Minibinder recognition of a hemoglobin-like protein from Alteromonadales

A tryptophan, with its broad indole ring, lay among the leucines and glycines of a largely helical site on this target, a hemoglobin-like oxygen-binding protein from Alteromonadales. The binder was a 74-residue miniprotein. All structures and binding effects described here were computed, and none was measured in a laboratory.

Target sequence: MKKLFSEKNKEKSNSDSLSPSPSVNTDTPYYLIGGEEGTRALSKAFYQEMSSNIHLQELLAVHKEPLADTEEKFFKYLSGWLGGPPLFENEYGHPRLRARHLHVKVTKKQRDLWMLCMTKALEKTVENEGLRKGLTQSFSKLATHMINSD

Starting binder sequence: QKKLTESELFDLLFRRLVAAAEAGDVDAMLELEGDFDGLSSDSATFLRWLIRKFRYRYYYHRYYNDDDDDDALF

This is the structural model for those sequences.
Amino acid sequence: MKKLFSEKNKEKSNSDSLSPSPSVNTDTPYYLIGGEEGTRALSKAFYQEMSSNIHLQELLAVHKEPLADTEEKFFKYLSGWLGGPPLFENEYGHPRLRARHLHVKVTKKQRDLWMLCMTKALEKTVENEGLRKGLTQSFSKLATHMINSD
Amino acid sequence: QKKLTESELFDLLFRRLVAAAEAGDVDAMLELEGDFDGLSSDSATFLRWLIRKFRYRYYYHRYYNDDDDDDALF
Repeated sequence: MKKLFSEKNKEKSNSDSLSPSPSVNTDTPYYLIGGEEGTRALSKAFYQEMSSNIHLQELLAVHKEPLADTEEKFFKYLSGWLGGPPLFENEYGHPRLRARHLHVKVTKKQRDLWMLCMTKALEKTVENEGLRKGLTQSFSKLATHMINSD
Repeated sequence: QKKLTESELFDLLFRRLVAAAEAGDVDAMLELEGDFDGLSSDSATFLRWLIRKFRYRYYYHRYYNDDDDDDALF
């Protein structure tokens, strides 16, 4: 299995550090959902939904690694994606999401199932309606970008 | 002159922001910030963060053309 570690080392351009703490940026969705704790809760809720919802078995079936390992990687990816620490990049390099998914059939149905998981996870972990709606729409665009098959 | 709930205002501003970003219209994105006062603090912060991401991606795309973009927000 090939990791998301890529041969390219790209620095994320996140240079706006206006907070009193050198490592905390309060102007991000990462901070707004509760930082590391909130981001971990989101990833956990996502995979709990995938594991427990009988209608998501087709989505669950494409995961070849233990879900706990996938949950941890997803948390690290979400951290950087939401404007927090680039934990995935620090450990694995550039995510290269489309390239990583070329060996997996990502259809419109798979996108919809993924969004069901994410929508349910956001309902459980993000109280602010506007923030929840904005994140839902942003994740929908990301998930749609990943479609590679009919 | 239609009065909008906060939820309706957010939907309108988000749609306009995404449309401006897809058109590469940075001036239109910045003009939308003037309308964020009707949003909750969290919602406004989220939209301002999106504007920063779109502006960075706009300038990055013009010079580097990176097709495997892990920040595809639109």

At the outset, binder helix 1 ran along the target from G130 to K141. Helix 3 placed F46 against target P29, L131, G134 and L135, and W49 against the tryptophan, W81, and its neighbors. An acidic binder tail reached toward target H94 and H145. Each step mutated the best design so far, called the reference, and was judged against it.

1. S40H+Y56R was predicted to bind more tightly and became the reference. In a binder loop, S40 had only grazed target N128, whereas the longer histidine formed a hydrogen bond with it. Position 56, in helix 3, had no steady contact before or after. The new bond offered a plausible explanation, although neither mutation was tested alone.

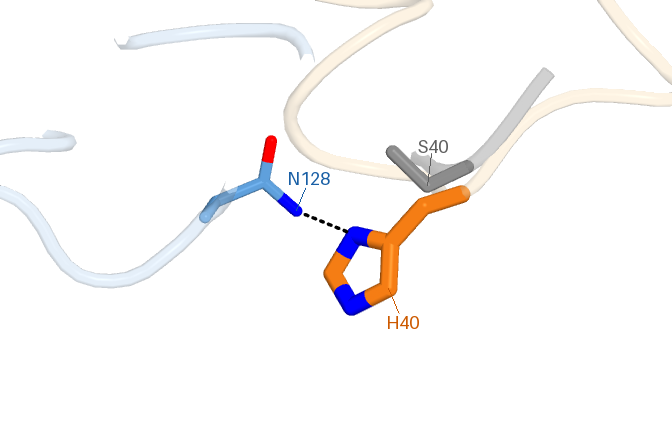
S40H beside target N128, with the old side chain gray, the new one orange and target residues blue. Only one of the repeated predictions is pictured each time, with dashes for its possible hydrogen bonds; the text counts only contacts that most of the models share.

2. D42R+D67E was expected to hurt and was dropped. Arginine at 42, in helix 3, lay against target L32 as aspartate had, while tail position 67 remained out of contact. The bond from binder H40 to target N128 disappeared, suggesting that the larger, oppositely charged residue had disturbed its surroundings.

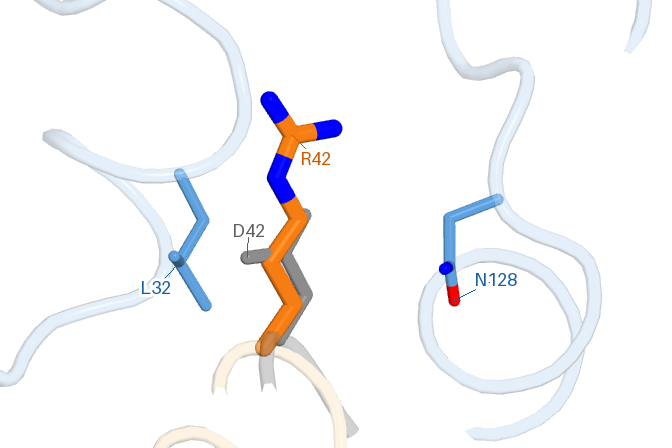
D42R with target L32 and N128.

3. With F14N+D42G+F74L, the design was less likely to bind, by the model, and the reference stood. In helix 1, N14 replaced aromatic packing on target Q137 with a hydrogen bond. G42 scarcely reached target L32, and L74 lost the tail's faint touch on target K141. Binder T45 gained target T28, but F46 lost P29 and W49 lost T28. Thinner packing probably outweighed the new bond.

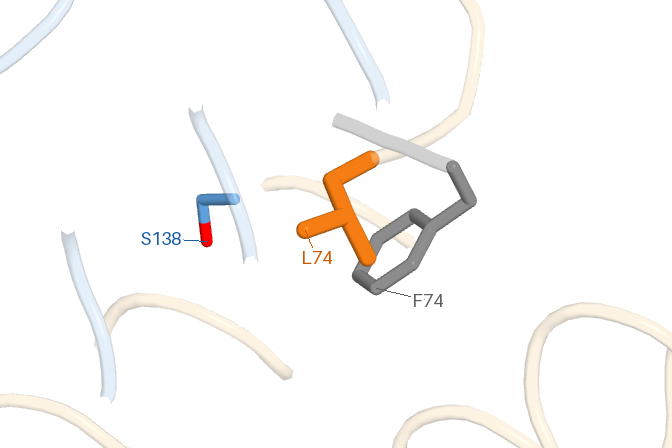
F74L near target S138, with the old binder laid onto the new pose.

4. F10M alone was expected to help, and it was carried forward. Both side chains lay against target G130, K133 and G134, but the surrounding contacts changed. Binder E6 gained target G130, S7 gained E129, and D11 formed a hydrogen bond to Q137. Target K133 lost its hydrogen bond with S7 and its salt bridge with D11. Glycines leave a helix backbone exposed, and flexible methionine may have fitted this shallow surface better than a rigid ring.

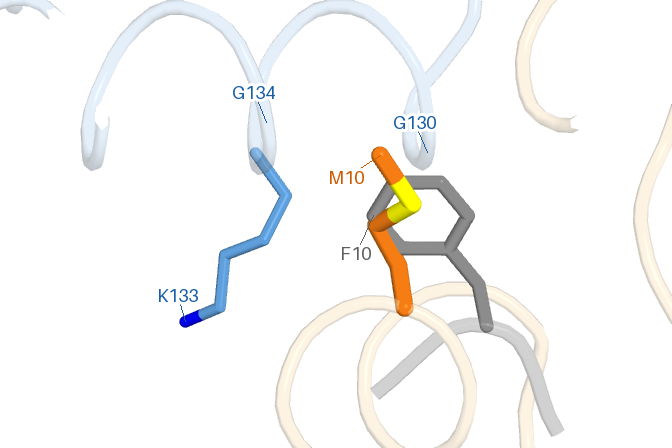
F10M against target G130, K133 and G134.

5. E22A left predicted binding about the same and was not retained. It removed the salt bridge from helix 1 to target K141, and alanine made no steady contact. The ion pair was evidently dispensable, perhaps because water competes well for exposed charges.

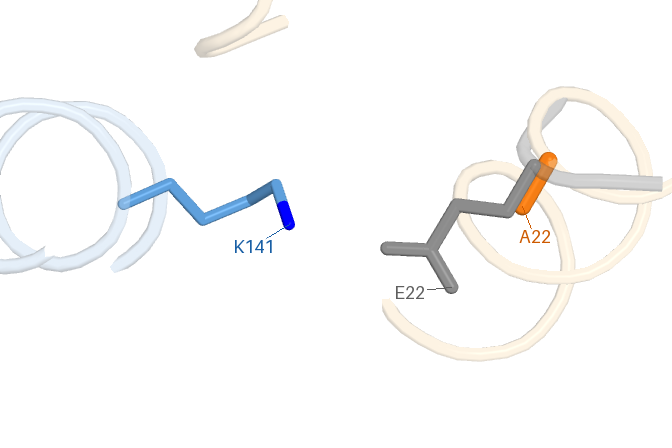
E22A and target K141.

6. S7Q+T45D+D71L was predicted to bind far more weakly and was discarded. Q7 added target K133 to its contact with E129, and L71 in the tail settled on target Y77 and W81. In helix 3, however, D45 lost threonine's contact with target L32 and brought a negative charge beside target D27. The pose shifted, and binder R52 exchanged its hydrogen bond to the D27 backbone for a salt bridge. T45D was a plausible cause, though it was not isolated.

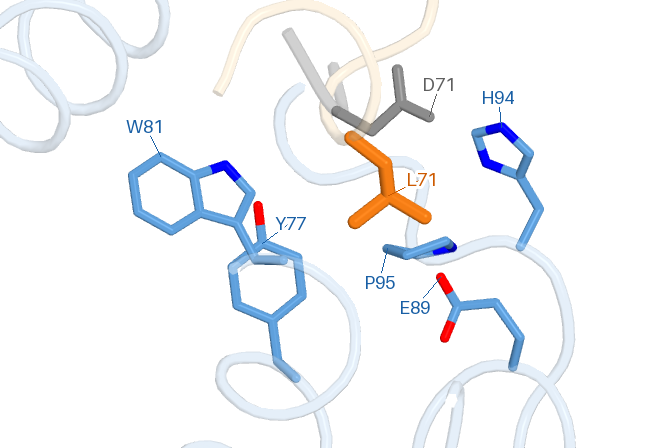
D71L among target Y77, W81, E89, H94 and P95.

7. S7A+D11S+R15N made binding more likely, by the model, and gave a new reference. All three lay in helix 1. A7 touched target K133 as well as E129, while S11 gave up aspartate's packing on K133 and hydrogen bond to Q137. N15 took over that bond, where arginine had only brushed Q137. Compact side chains appeared to suit this face, with an amide well placed to meet the target glutamine.

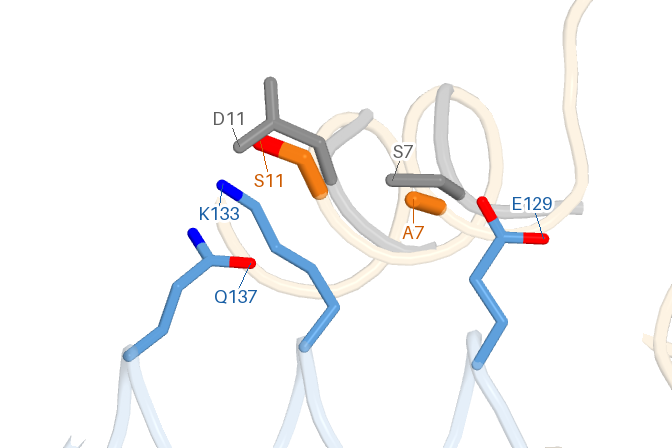
S7A and D11S facing target E129, K133 and Q137.

8. A7Y+N15S+R52K was expected to hurt and was set aside. Y7 kept alanine's contacts and added a hydrogen bond to target K133. However, the shorter S15 lost the bond to target Q137, and K52 lost the bond to the target D27 backbone. Lysine preserved the charge but lacked arginine's broad array of hydrogen-bond donors, so geometry may have mattered more than charge.

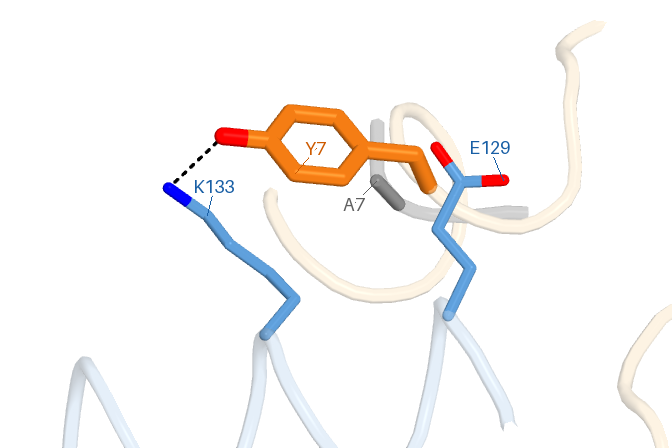
A7Y beside target E129 and K133.

9. For E6D+S11Y+D70A, the model indicated little change in binding, and the reference stayed. D6 kept its packing and added a hydrogen bond to the target G130 backbone, while Y11 rested on target K133 more fully than serine had. In the tail, A70 lost contact with target R96 and the bond to the L97 backbone. These gains and losses may have canceled, or each may have mattered little.

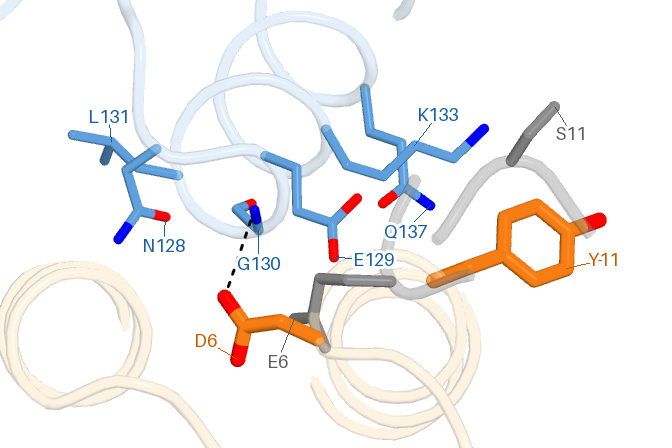
E6D and S11Y along target N128 to L131, K133 and Q137.

10. N15H+H40W+F46V was far less likely to bind, by the model, and was rejected. No reliable pose emerged, so the new contacts could not be read. The original residues had supplied hydrogen bonds to target Q137 and N128 and the ring that covered P29, L131, G134 and L135. Valine was probably too small for that hydrophobic patch, but the other mutations could also have contributed.

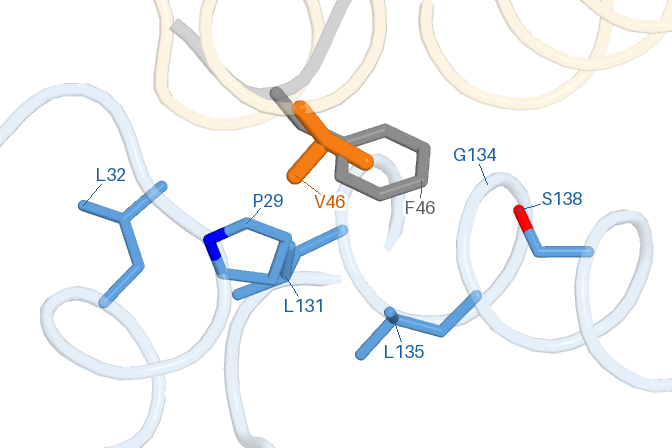
F46V with target P29, L32, L131, G134, L135 and S138.

11. L30D+L73Y was predicted to bind about as tightly as the reference, which was kept. Position 30, in helix 2, stayed clear of the target. In the tail, a light touch on target K141 gave way to tyrosine packing on H145, without evident benefit.

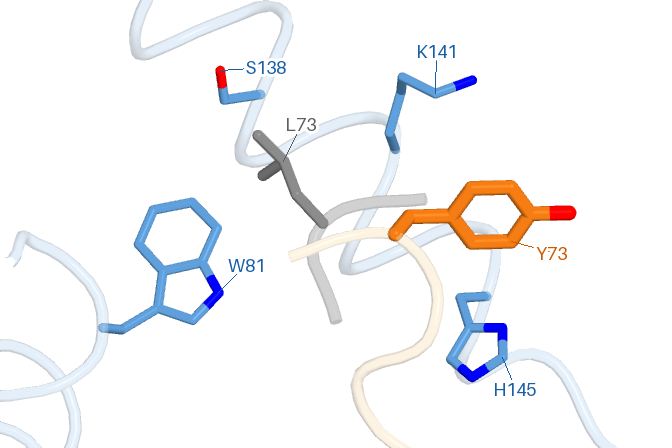
L73Y near target W81, S138, K141 and H145.

12. A72L+L73Y was expected neither to help nor to hurt, and was not adopted. Position 72 made no steady contact with either side chain, and Y73 now merely skimmed target W81. The same tyrosine finding different partners suggested a mobile tail.

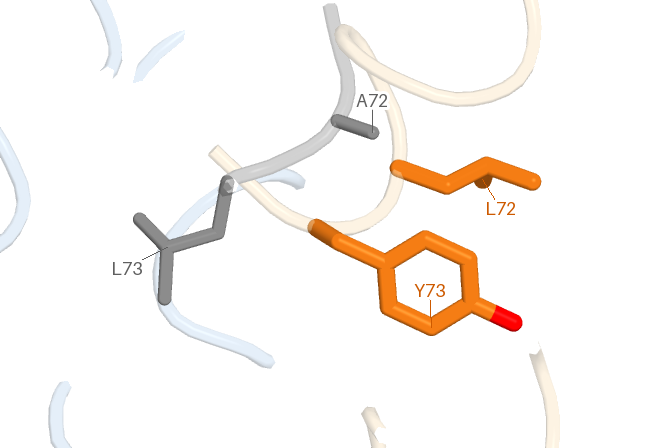
A72L and L73Y, with the old binder laid onto the new pose and no target residue near enough to draw.

13. E6K+H40M+D69S was predicted to bind much more weakly and was abandoned. Each mutated position lost its partners: 6 left target E129 and G130, 40 left N128, and 69 left H94. Binder A7 and M10 also came away from target K133, and M10 from G134. Methionine could not reproduce histidine's hydrogen bond, and a lysine near target K133 may have unsettled helix 1.

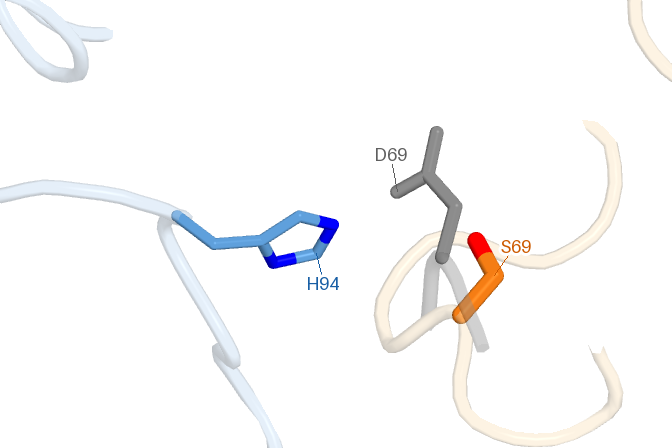
D69S and target H94.

14. F14N+V18Q+R52N was expected to hurt greatly, leaving the reference unchanged. The F14 ring had by now spanned target Q137, S138 and K141, whereas asparagine reached only Q137, despite bonding to it. Q18 touched target K141 as valine had, and N52 fell short of the target D27 backbone. Binder E6 also lost target G130, and A7 lost K133. The result echoed steps 3 and 8, pointing to the ring at 14 and the arginine at 52.

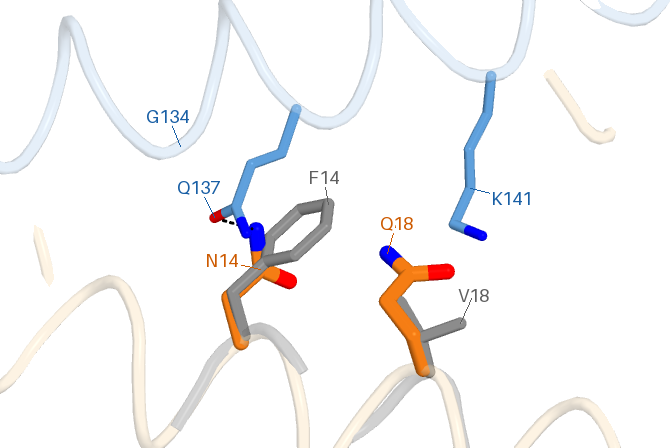
F14N and V18Q with target G134, Q137 and K141, the old binder laid onto the new pose.

15. E6Q+L9K+A72L was predicted to bind more tightly and became the reference. Q6 no longer packed on target G130 but stayed against E129, adding a hydrogen bond through its own backbone, while binder A7 lost E129. Removing a negative charge beside that glutamate may have helped. K9, in helix 1, made no steady contact, like the leucine before it. L72 gained target H145, which it had not done in step 12, so its contribution was uncertain.

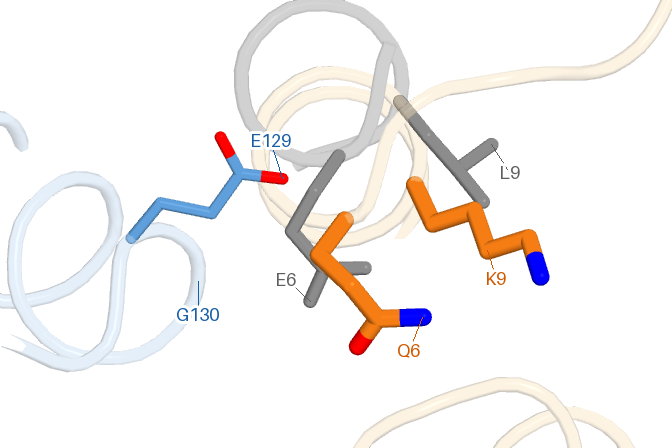
E6Q and L9K near target E129 and G130.

16. D42A+T45I+N65G made binding far less likely, by the model, and was discarded. The complex could not be placed with confidence. Binder D42 and T45 had both lain on target L32, with T45 also touching D27, whereas N65 in the tail had no steady partner. Suspicion therefore fell mainly on the helix 3 pair.

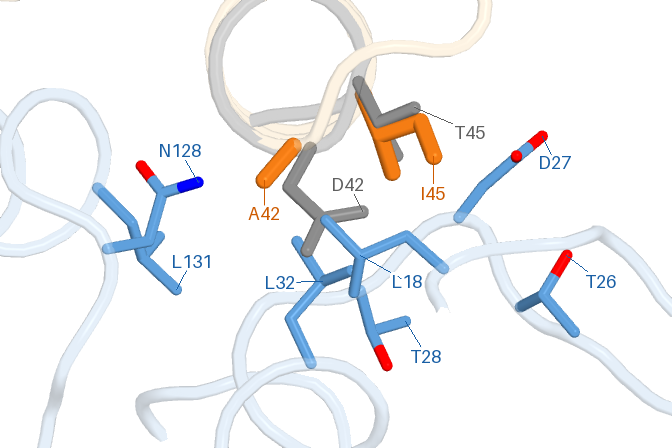
D42A and T45I with target T26, D27, T28, L32, N128 and L131.

17. T45I+L47I+L73Y was expected to hurt and was not kept. I45 retained target D27 and L32, position 47 in helix 3 remained out of contact, and Y73 gained a faint touch on target K141. The pose shifted: binder A7 and V18 gained target E129 and K141, respectively, but F74 lost its backbone hydrogen bond to W81. Local contacts did not explain the outcome, although every set that replaced T45 had fared worse.

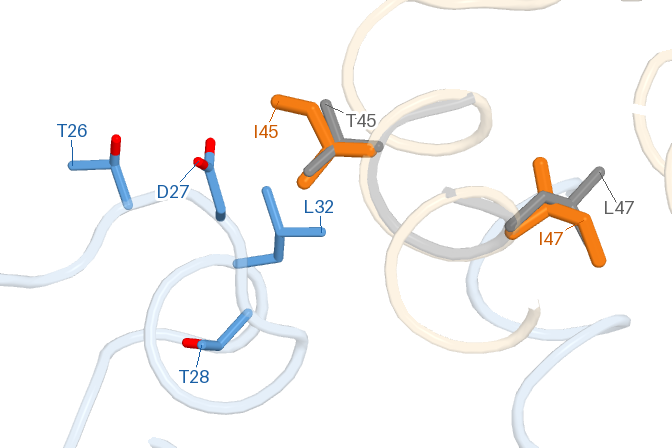
T45I and L47I with target T26, D27, T28 and L32.

The best design came from step 15 and carried E6Q+S7A+L9K+F10M+D11S+R15N+S40H+Y56R+A72L. It was predicted to bind far more tightly than the start, with a confidently modeled interface.

Final binder sequence: QKKLTQAEKMSLLFNRLVAAAEAGDVDAMLELEGDFDGLHSDSATFLRWLIRKFRRRYYYHRYYNDDDDDDLLF

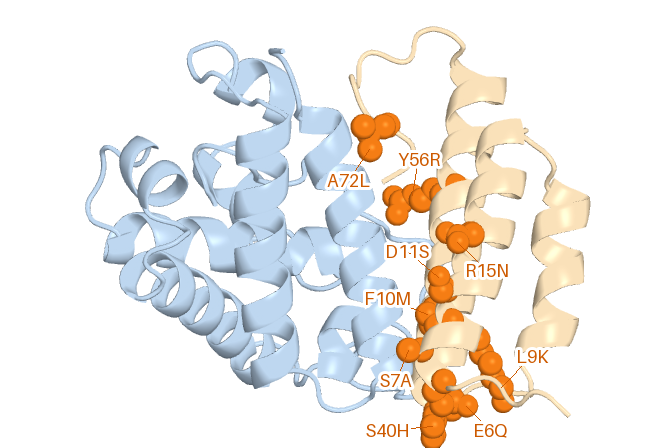
The final complex, with the target pale blue, the binder pale orange and the side chains that differ from the start as orange spheres.

On helix 1, the predictions favored methionine at 10 over target G130 and G134, the only gain traced to a single mutation. They also favored an aromatic ring at 14 across target Q137, S138 and K141, and neutral amides at 6 and 15 facing E129 and Q137. Small residues served at 7 and 11, although tyrosine at 11 appeared tolerable. Salt bridges to target K133 and K141 were not required.

On helix 3, the favored designs kept F46 in the target's hydrophobic patch and the never-mutated W49 against target T28, P29, L82 and G83. They retained D42 and T45 beside target L32, and R52 at the D27 backbone. Histidine was preferred at 40, although in the final model it was binder S43 that bonded to target N128 and the L131 backbone. The tail placed L72 on target H145 and F74 on S138 and K141, but its contacts were changeable.

The predictions argued against shrinking F14 or F46, placing lysine at 6, and replacing H40, D42, T45 or R52, though each warning came from mutations made in combination.